Nanobody substitutions at the surface of WDR55

The surface in question is a patch of loops and neighbouring strands on WD repeat-containing protein 55 (WDR55) from Arabidopsis thaliana, where charged and polar side chains lie among aromatic and aliphatic ones. The binder is a nanobody of 123 residues. Every structure and every verdict on binding here is a computed prediction, not a measurement.

Target sequence: MEIDLGANAFGIDFHPSTNLVAAGLIDGHLHLYRYDSDSSLVRERKVRAHKESCRAVRFIDDGQRIVTASADCSILATDVETGAQVAHLENAHEDAVNTLINVTETTIASGDDKGCVKIWDTRQRSCSHEFNAHEDYISGMTFASDSMKLVVTSGDGTLSVCNLRTSKVQSQSEFSEDELLSVVIMKNGRKVICGTQNGTLLLYSWGFFKDCSDRFVDLAPNSVDALLKLDEDRLITGCDNGIISLVGILPNRIIQPIGSHDYPIEDLALSHDKKFLGSTAHDSMLKLWNLEEILEGSNVNSGNASGAAEDSDSDNDGMDLDNDPSKSSKGSKRKTKSKANTLNATNNFFADL

Starting nanobody: DVQLVESGGGLVQPGGSLRLSCAASGFTFSRYRVGWFRQAPGKEREFIGAISYSGGSTYYAVSEKGRFTISRDNSKNTLYLQMNSLRPEDTAVYYCAAQKRYFSGYTYEYDYWGQGTLVTVSS

Structure prediction before any mutation:
Amino acid sequence: MEIDLGANAFGIDFHPSTNLVAAGLIDGHLHLYRYDSDSSLVRERKVRAHKESCRAVRFIDDGQRIVTASADCSILATDVETGAQVAHLENAHEDAVNTLINVTETTIASGDDKGCVKIWDTRQRSCSHEFNAHEDYISGMTFASDSMKLVVTSGDGTLSVCNLRTSKVQSQSEFSEDELLSVVIMKNGRKVICGTQNGTLLLYSWGFFKDCSDRFVDLAPNSVDALLKLDEDRLITGCDNGIISLVGILPNRIIQPIGSHDYPIEDLALSHDKKFLGSTAHDSMLKLWNLEEILEGSNVNSGNASGAAEDSDSDNDGMDLDNDPSKSSKGSKRKTKSKANTLNATNNFFADL
Amino acid sequence: DVQLVESGGGLVQPGGSLRLSCAASGFTFSRYRVGWFRQAPGKEREFIGAISYSGGSTYYAVSEKGRFTISRDNSKNTLYLQMNSLRPEDTAVYYCAAQKRYFSGYTYEYDYWGQGTLVTVSS
């Protein structure tokens, strides 16, 4: 199911217990949509939250409020039921605020265009921590609650680990030779996975953050702008070619397509019950994908799966032709950066100048 | 410090072709997504197309599909727009723009903008 938002959305988040989804738009509006399984996606509320782009959105307080962050350097809290402004931090950062995540029930983290990360107490409306490990925009954050550590990625090509108990930057990676755009924690906390601008996933082992332990090369011809953990072995990728894929980690492979936009993916989120994947792209569209049907339809052993399930180990869909290179990714990584022969398979064309 | 300088504009007849260049300096060009915009007199600025930092992906406005080609050369810090089958309604000031974090056909949050080059399509 899908709806035209009227403007591009930067951020999307699902209500933690009801069928609501929030989107933060480039024109500074916050939209709330109600959805159901019958393909109903109806705008419930539109709020002029910010004067500049609304770059991030998160539900807090068990979904009673929404926090938004903006290019105007502010953070705003909005009451979900009334649409009224509850709190406004006009100068939350010195620079445009790009990212928000939930940390604890009463704390959120924000990251800005110049590499500053702040931790906020949502009840006191105060900054409890500030981390300045990065020299370029904050692109992604994820939280390890068992160790109270925030993992941060940046356009400066590094990953940092901020320890909230000690208020210190505990680790920072070496330069990865590319911008880091997205991050998730997987394998029961043992691996940190980063999406990059060149379409590679970098795999870091927890505690060994100086350099990655593995790379998933040839995942996409272009940037991996969004990552979303599905379970400890699988994640969902959103790329700037508009393709949304289910991807396995260790073994590294593209499992199947999920969906697409005609334009770059901007953000991905899961509904509270994990039945729906929400995607936004540079086409002003919000799309909801029924993951339960998409994933069940690809692995049904009865009836309609007879032609698709076991006909070939590499051809379940058109995207399965890419899985063979991904399954042998370690072997292909030894040759991927020097492959003249495979350029037309992974890239459209390089313009000759 | 940061500059984007367009060139290659001028007068061209209907049905003609023109290639615009945008020279970048003062920043790491290869780490930016770049695009072309235009603004006709009395109209709002209009997106033409954009290209990823490596040149691997290109986007075009639906109205410009098939006539215009965007390319880049990171070794020369230069963005190009090849325009074919030009029409009088293509008369506008053409701008290049660069953004670090966003690749969007419709975003106006580009970090850097050129001053523009005039293209006139007239007999």

Numbering runs sequentially along each chain and follows no antibody scheme. WDR55 residues are marked as the target's, and all others belong to the nanobody. The starting design, which cannot be placed reliably on the target, is the first running best.

The G105N mutant alters CDR3 and is predicted to bind neither more strongly nor more weakly than the start. Replacing a flexible glycine with a small amide leaves the placement just as uncertain, so there are no contacts to interpret and the substitution is dropped.

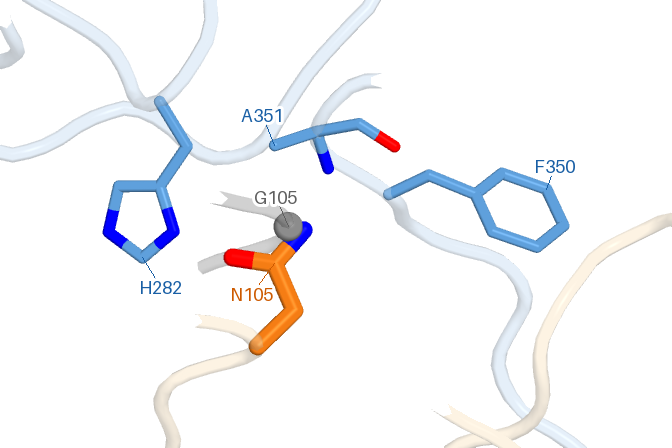
G105N with target H282, F350 and A351, showing the old side chain in gray, the new one in orange and target residues in blue. In every panel, a dashed line is a polar contact in that particular model; the text follows the consensus of the predictions, so the two can differ.

With R31K, S57K and T107P applied, one in each CDR, predicted binding stays equally poor. Exchanging one basic residue for another, adding a positive charge and stiffening CDR3 produce no dependable binding mode. The start remains the running best.

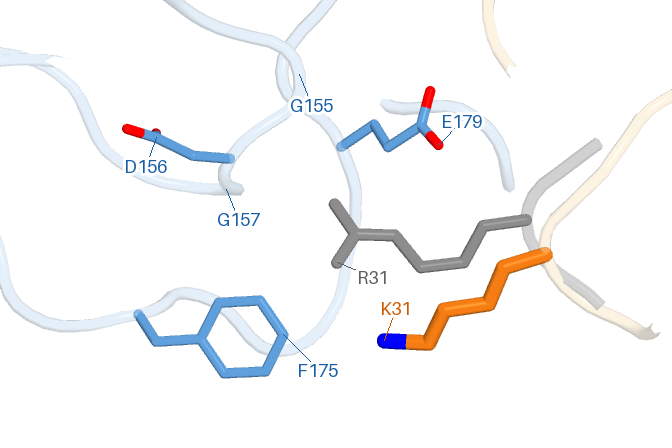
R31K with target G155, D156, F175 and E179.

What R33Y, S104L and T107P do to modelled binding is leave it as is. The aromatic ring in CDR1 and the leucine and proline in CDR3 make the loops more hydrophobic, but the nanobody still finds no clear site, and the mutant is set aside.

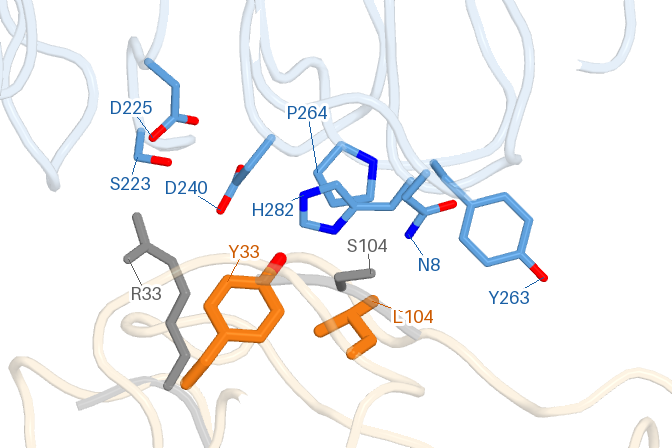
R33Y and S104L with target D225, D240, Y263, P264 and H282.

R33Y, F103Y and S104L against the running best come out equivalent in the prediction. This set has a hydroxyl on a CDR3 ring instead of the proline. The complex is again unresolved, and nothing is carried forward.

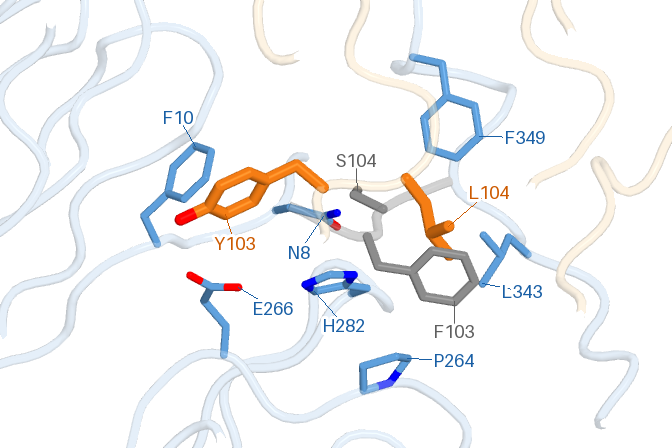
F103Y and S104L with target N8, F10, P264, E266 and H282.

Relative to the running best, R33Y with Y53R makes the nanobody a better predicted binder. The pair in effect moves an arginine from CDR1 to CDR2 and a tyrosine the other way. Placement remains uncertain, so contacts cannot explain the gain. Since R33Y brings no benefit in the earlier combinations, R53 probably matters, alone or together with Y33. Both are kept.

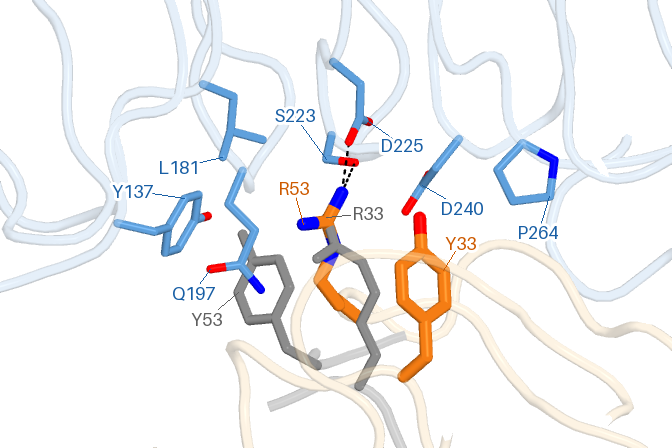
Y53R and R33Y with target Y137, Q197, S223, D225 and D240.

The R53Y, S57R mutant, built from this new running best, is the weaker predicted binder. Neither design has a trustworthy placement, but the result suggests that an arginine further along CDR2 cannot stand in for the one at 53. The mutant is dropped.

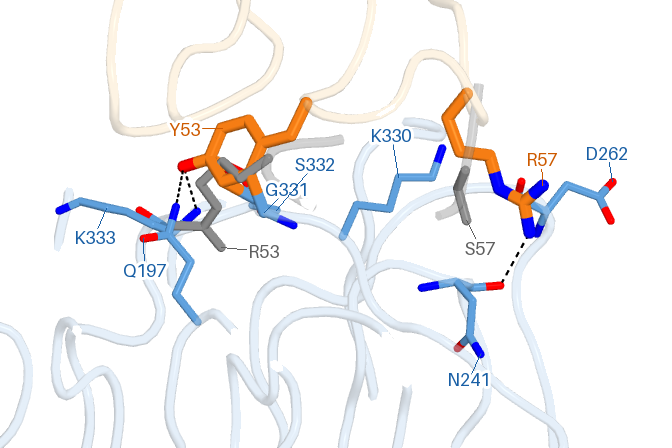
R53Y and S57R with target Q197, N241 and D262.

With A50R and R53Y applied, binding is expected to be reduced. Here the arginine moves to the beginning of CDR2, again without interpretable contacts. Both relocations preserve net charge, which hints that the position of the charge is what counts. R53 stays.

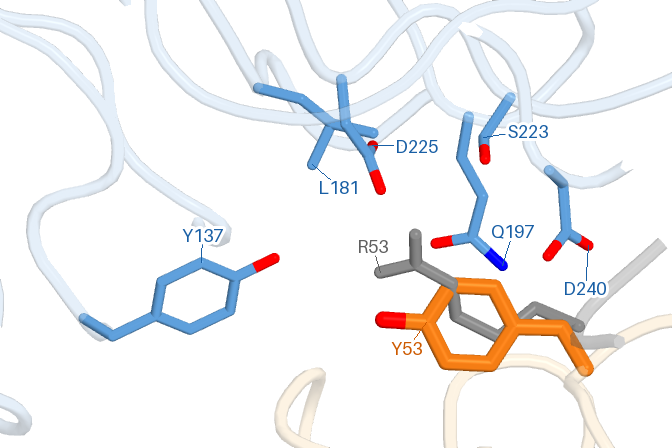
R53Y with target Y137, Q197, S223, D225 and D240.

What G35S and K100R do to predicted binding is strengthen it greatly, and the nanobody now takes up a well-defined position. R100 in CDR3 forms salt bridges with target D136 and E179 and lies against target Y137. Arginine's broad, flat guanidinium group may suit this arrangement of carboxylates and a ring better than lysine's amine does. S35 in CDR1 makes no lasting target contact, though it could support the loops from within, so the credit cannot be divided. Both are carried forward.

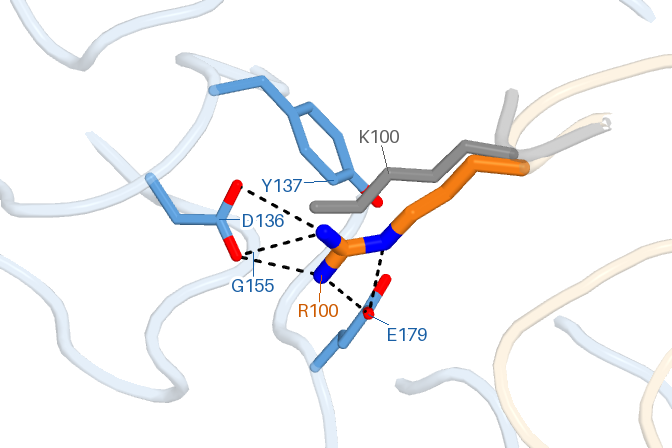
K100R with target D136, Y137, G155 and E179.

R31H, R53N and E109V against the running best come out far weaker in the prediction. In the running best, R53 forms salt bridges with target D225 and D240, hydrogen-bonds to target S223 and rests on target Q197. The shorter, neutral N53 keeps only the last of these. In CDR1, H31 replaces a salt bridge to target E179 with a hydrogen bond, while V109 in CDR3 touches target I26 much as the glutamate does. The nanobody shifts, gaining some contacts elsewhere but losing hydrogen bonds from Y33, S54 and S57. Lost charge pairing is the likeliest cause, and the set is rejected.

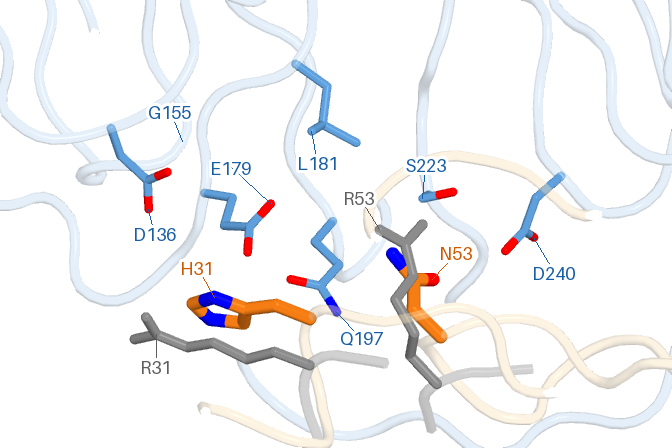
R53N and R31H with target E179, Q197, S223 and D240.

Relative to the running best, R31Q, S54I and S57T make a much poorer predicted binder. Q31 gives up the salt bridge to target E179 and only grazes that residue. In CDR2, I54 lacks the hydroxyl with which serine bonds to the backbone of target P221, whereas T57 preserves the hydrogen bond to target N222. The salt bridge from R101 to target D113 and the backbone bond from S30 to target Q197 also disappear. The changes at 31 and 54 look the most costly, although neither is isolated. None is kept.

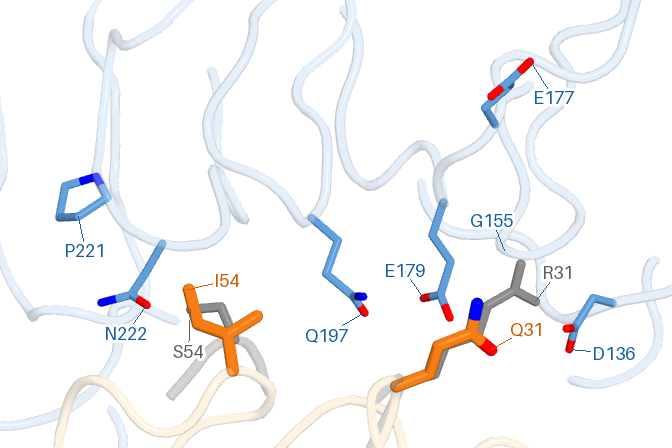
R31Q and S54I with target E179, Q197, P221 and N222.

The S35G, R53Y mutant restores two starting residues and is by far the weaker predicted binder. It loses its defined placement even though Y33 and R100 remain. Tyrosine cannot reproduce the salt bridges to target D225 and D240, which fits the earlier losses with R53Y, although removing S35 may contribute. The running best is unchanged.

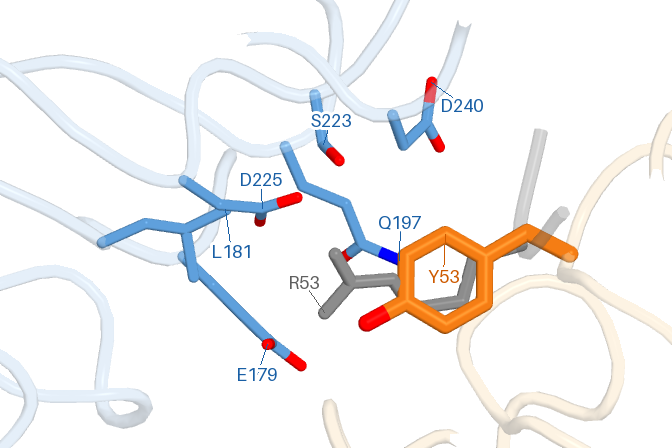
R53Y with target Q197, S223, D225 and D240.

With S54T, S104I and T107P applied, modelled binding is enhanced. Unlike isoleucine, T54 retains the hydrogen bond to the backbone of target P221, and it adds contact with target N198. Where S104 only brushes target N8 and I26, I104 nestles against target Y263, P264 and H282, with a backbone hydrogen bond to that histidine. These rings plausibly favor a hydrophobic partner. P107, like the threonine it replaces, has no persistent target contact and may act on loop shape. As the nanobody shifts, Y102 leaves target H282 and bonds to target D113, while F103 leaves target Y263 and meets target N8 and A9. All three substitutions are kept, with their separate contributions unknown.

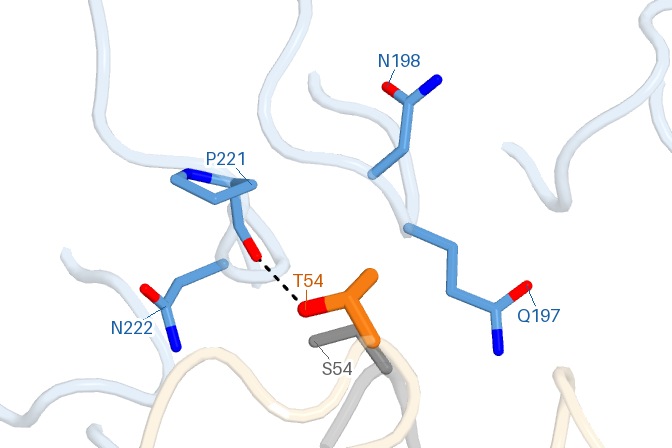
S54T with target Q197, N198, P221 and N222.

What G55Y and Y108S do to predicted binding is weaken it sharply. Y55 in CDR2 gains contact with target P221 and N222, while S108 in CDR3 loses the tyrosine's contact with target I26. Elsewhere, close packing is lost between R31 and target E179, R100 and target Y137, and F103 and target A9. A bulky ring in place of glycine may distort CDR2 or disturb the wider fit, so added contact need not mean improvement. The pair is discarded.

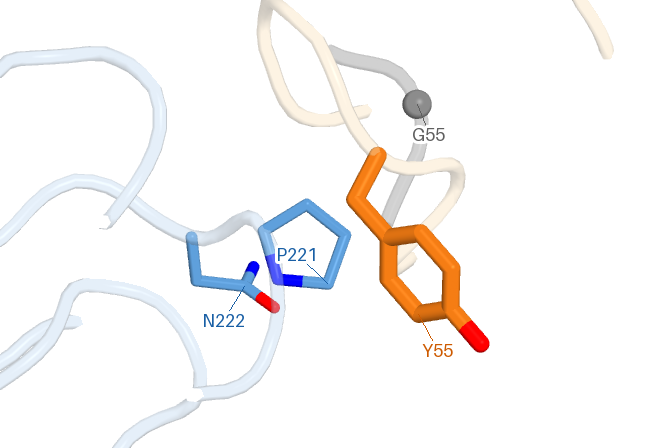
G55Y with target P221 and N222.

S52T, Y108S and E109Y against the running best come out stronger in the prediction. T52 in CDR2 sits against target D240, which serine scarcely reaches. S108 again gives up target I26, but Y109 covers both that residue and target F10, a nonpolar pair that probably suits a ring better than a carboxylate. Y59 gains contact with target D262, and Y33 loses target P264. All three are carried forward. The presence of Y108S here points to G55Y as the earlier problem, unless the other substitutions are compensating for the missing ring.

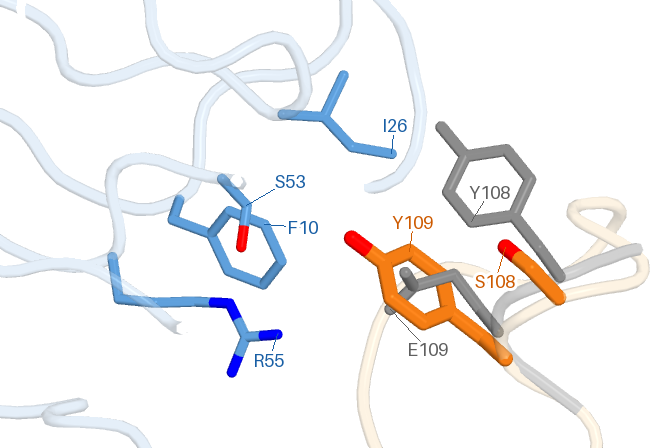
E109Y and Y108S with target F10, I26, S53 and R55.

Relative to the running best, T52S, R101Y and Y109E make a far poorer predicted binder. The two reversions loosen the contact with target D240 and remove the one with target F10. In CDR3, Y101 still lies against target Y137 and reaches target K333 and R334, but it cannot form the arginine's salt bridge to target D113. The nanobody shifts, separating T54 from target N198 and Y59 from target D262. The lost salt bridge probably adds to the cost of the reversions, and the mutant is rejected.

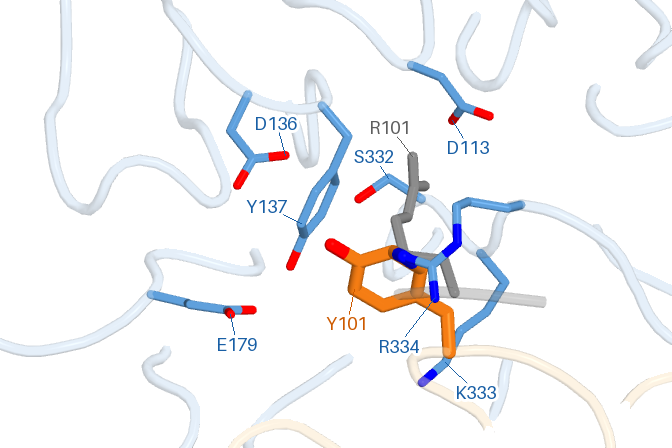
R101Y with target D113, Y137, K333 and R334.

The best design overall carries R33Y, G35S, S52T, Y53R, S54T, K100R, S104I, T107P, Y108S and E109Y. It has a confidently modelled interface and is predicted to bind far better than the start.

Final nanobody: DVQLVESGGGLVQPGGSLRLSCAASGFTFSRYYVSWFRQAPGKEREFIGAITRTGGSTYYAVSEKGRFTISRDNSKNTLYLQMNSLRPEDTAVYYCAAQRRYFIGYPSYYDYWGQGTLVTVSS

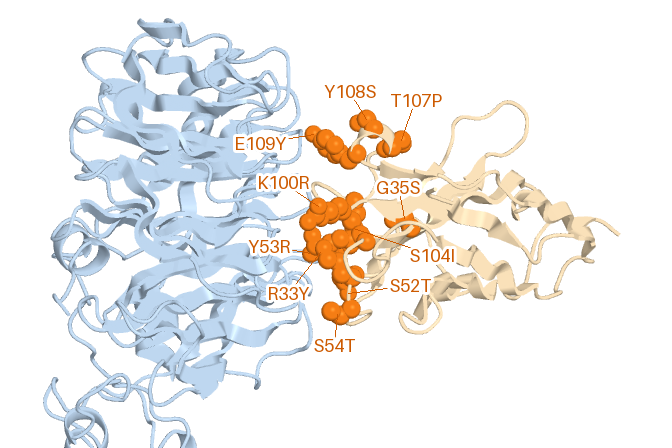
The whole final complex, with the target in pale blue, the nanobody in pale orange and the side chains that differ from the start as orange spheres.

The predictions favor a binder that meets this target's acidic residues with precisely placed arginines: R53 at target D240, R100 at target D136 and E179, and R101 at target D113, with the latter two also resting on target Y137. R31 seems worth retaining, although it is not among the final design's steady contacts. Around these charges, hydroxyl-bearing side chains supply hydrogen bonds, from Y33 to target D240, T54 to the backbone of target P221, S57 to target N222, and Y59 to the backbone of target D240 and N241.

In CDR3, the predictions also favor aromatic and aliphatic side chains. Y102, F103, Y106 and Y109 cover the region around target F10 and I26, and I104 fits against target Y263 and H282. Such packing appears to help once the arginines are in place, since the earlier hydrophobic substitutions bring no predicted gain. The changes to avoid, all judged from combined substitutions, are moving or replacing R53, neutralizing R31 or R101, removing the hydroxyl at 54, and putting a bulky residue at G55.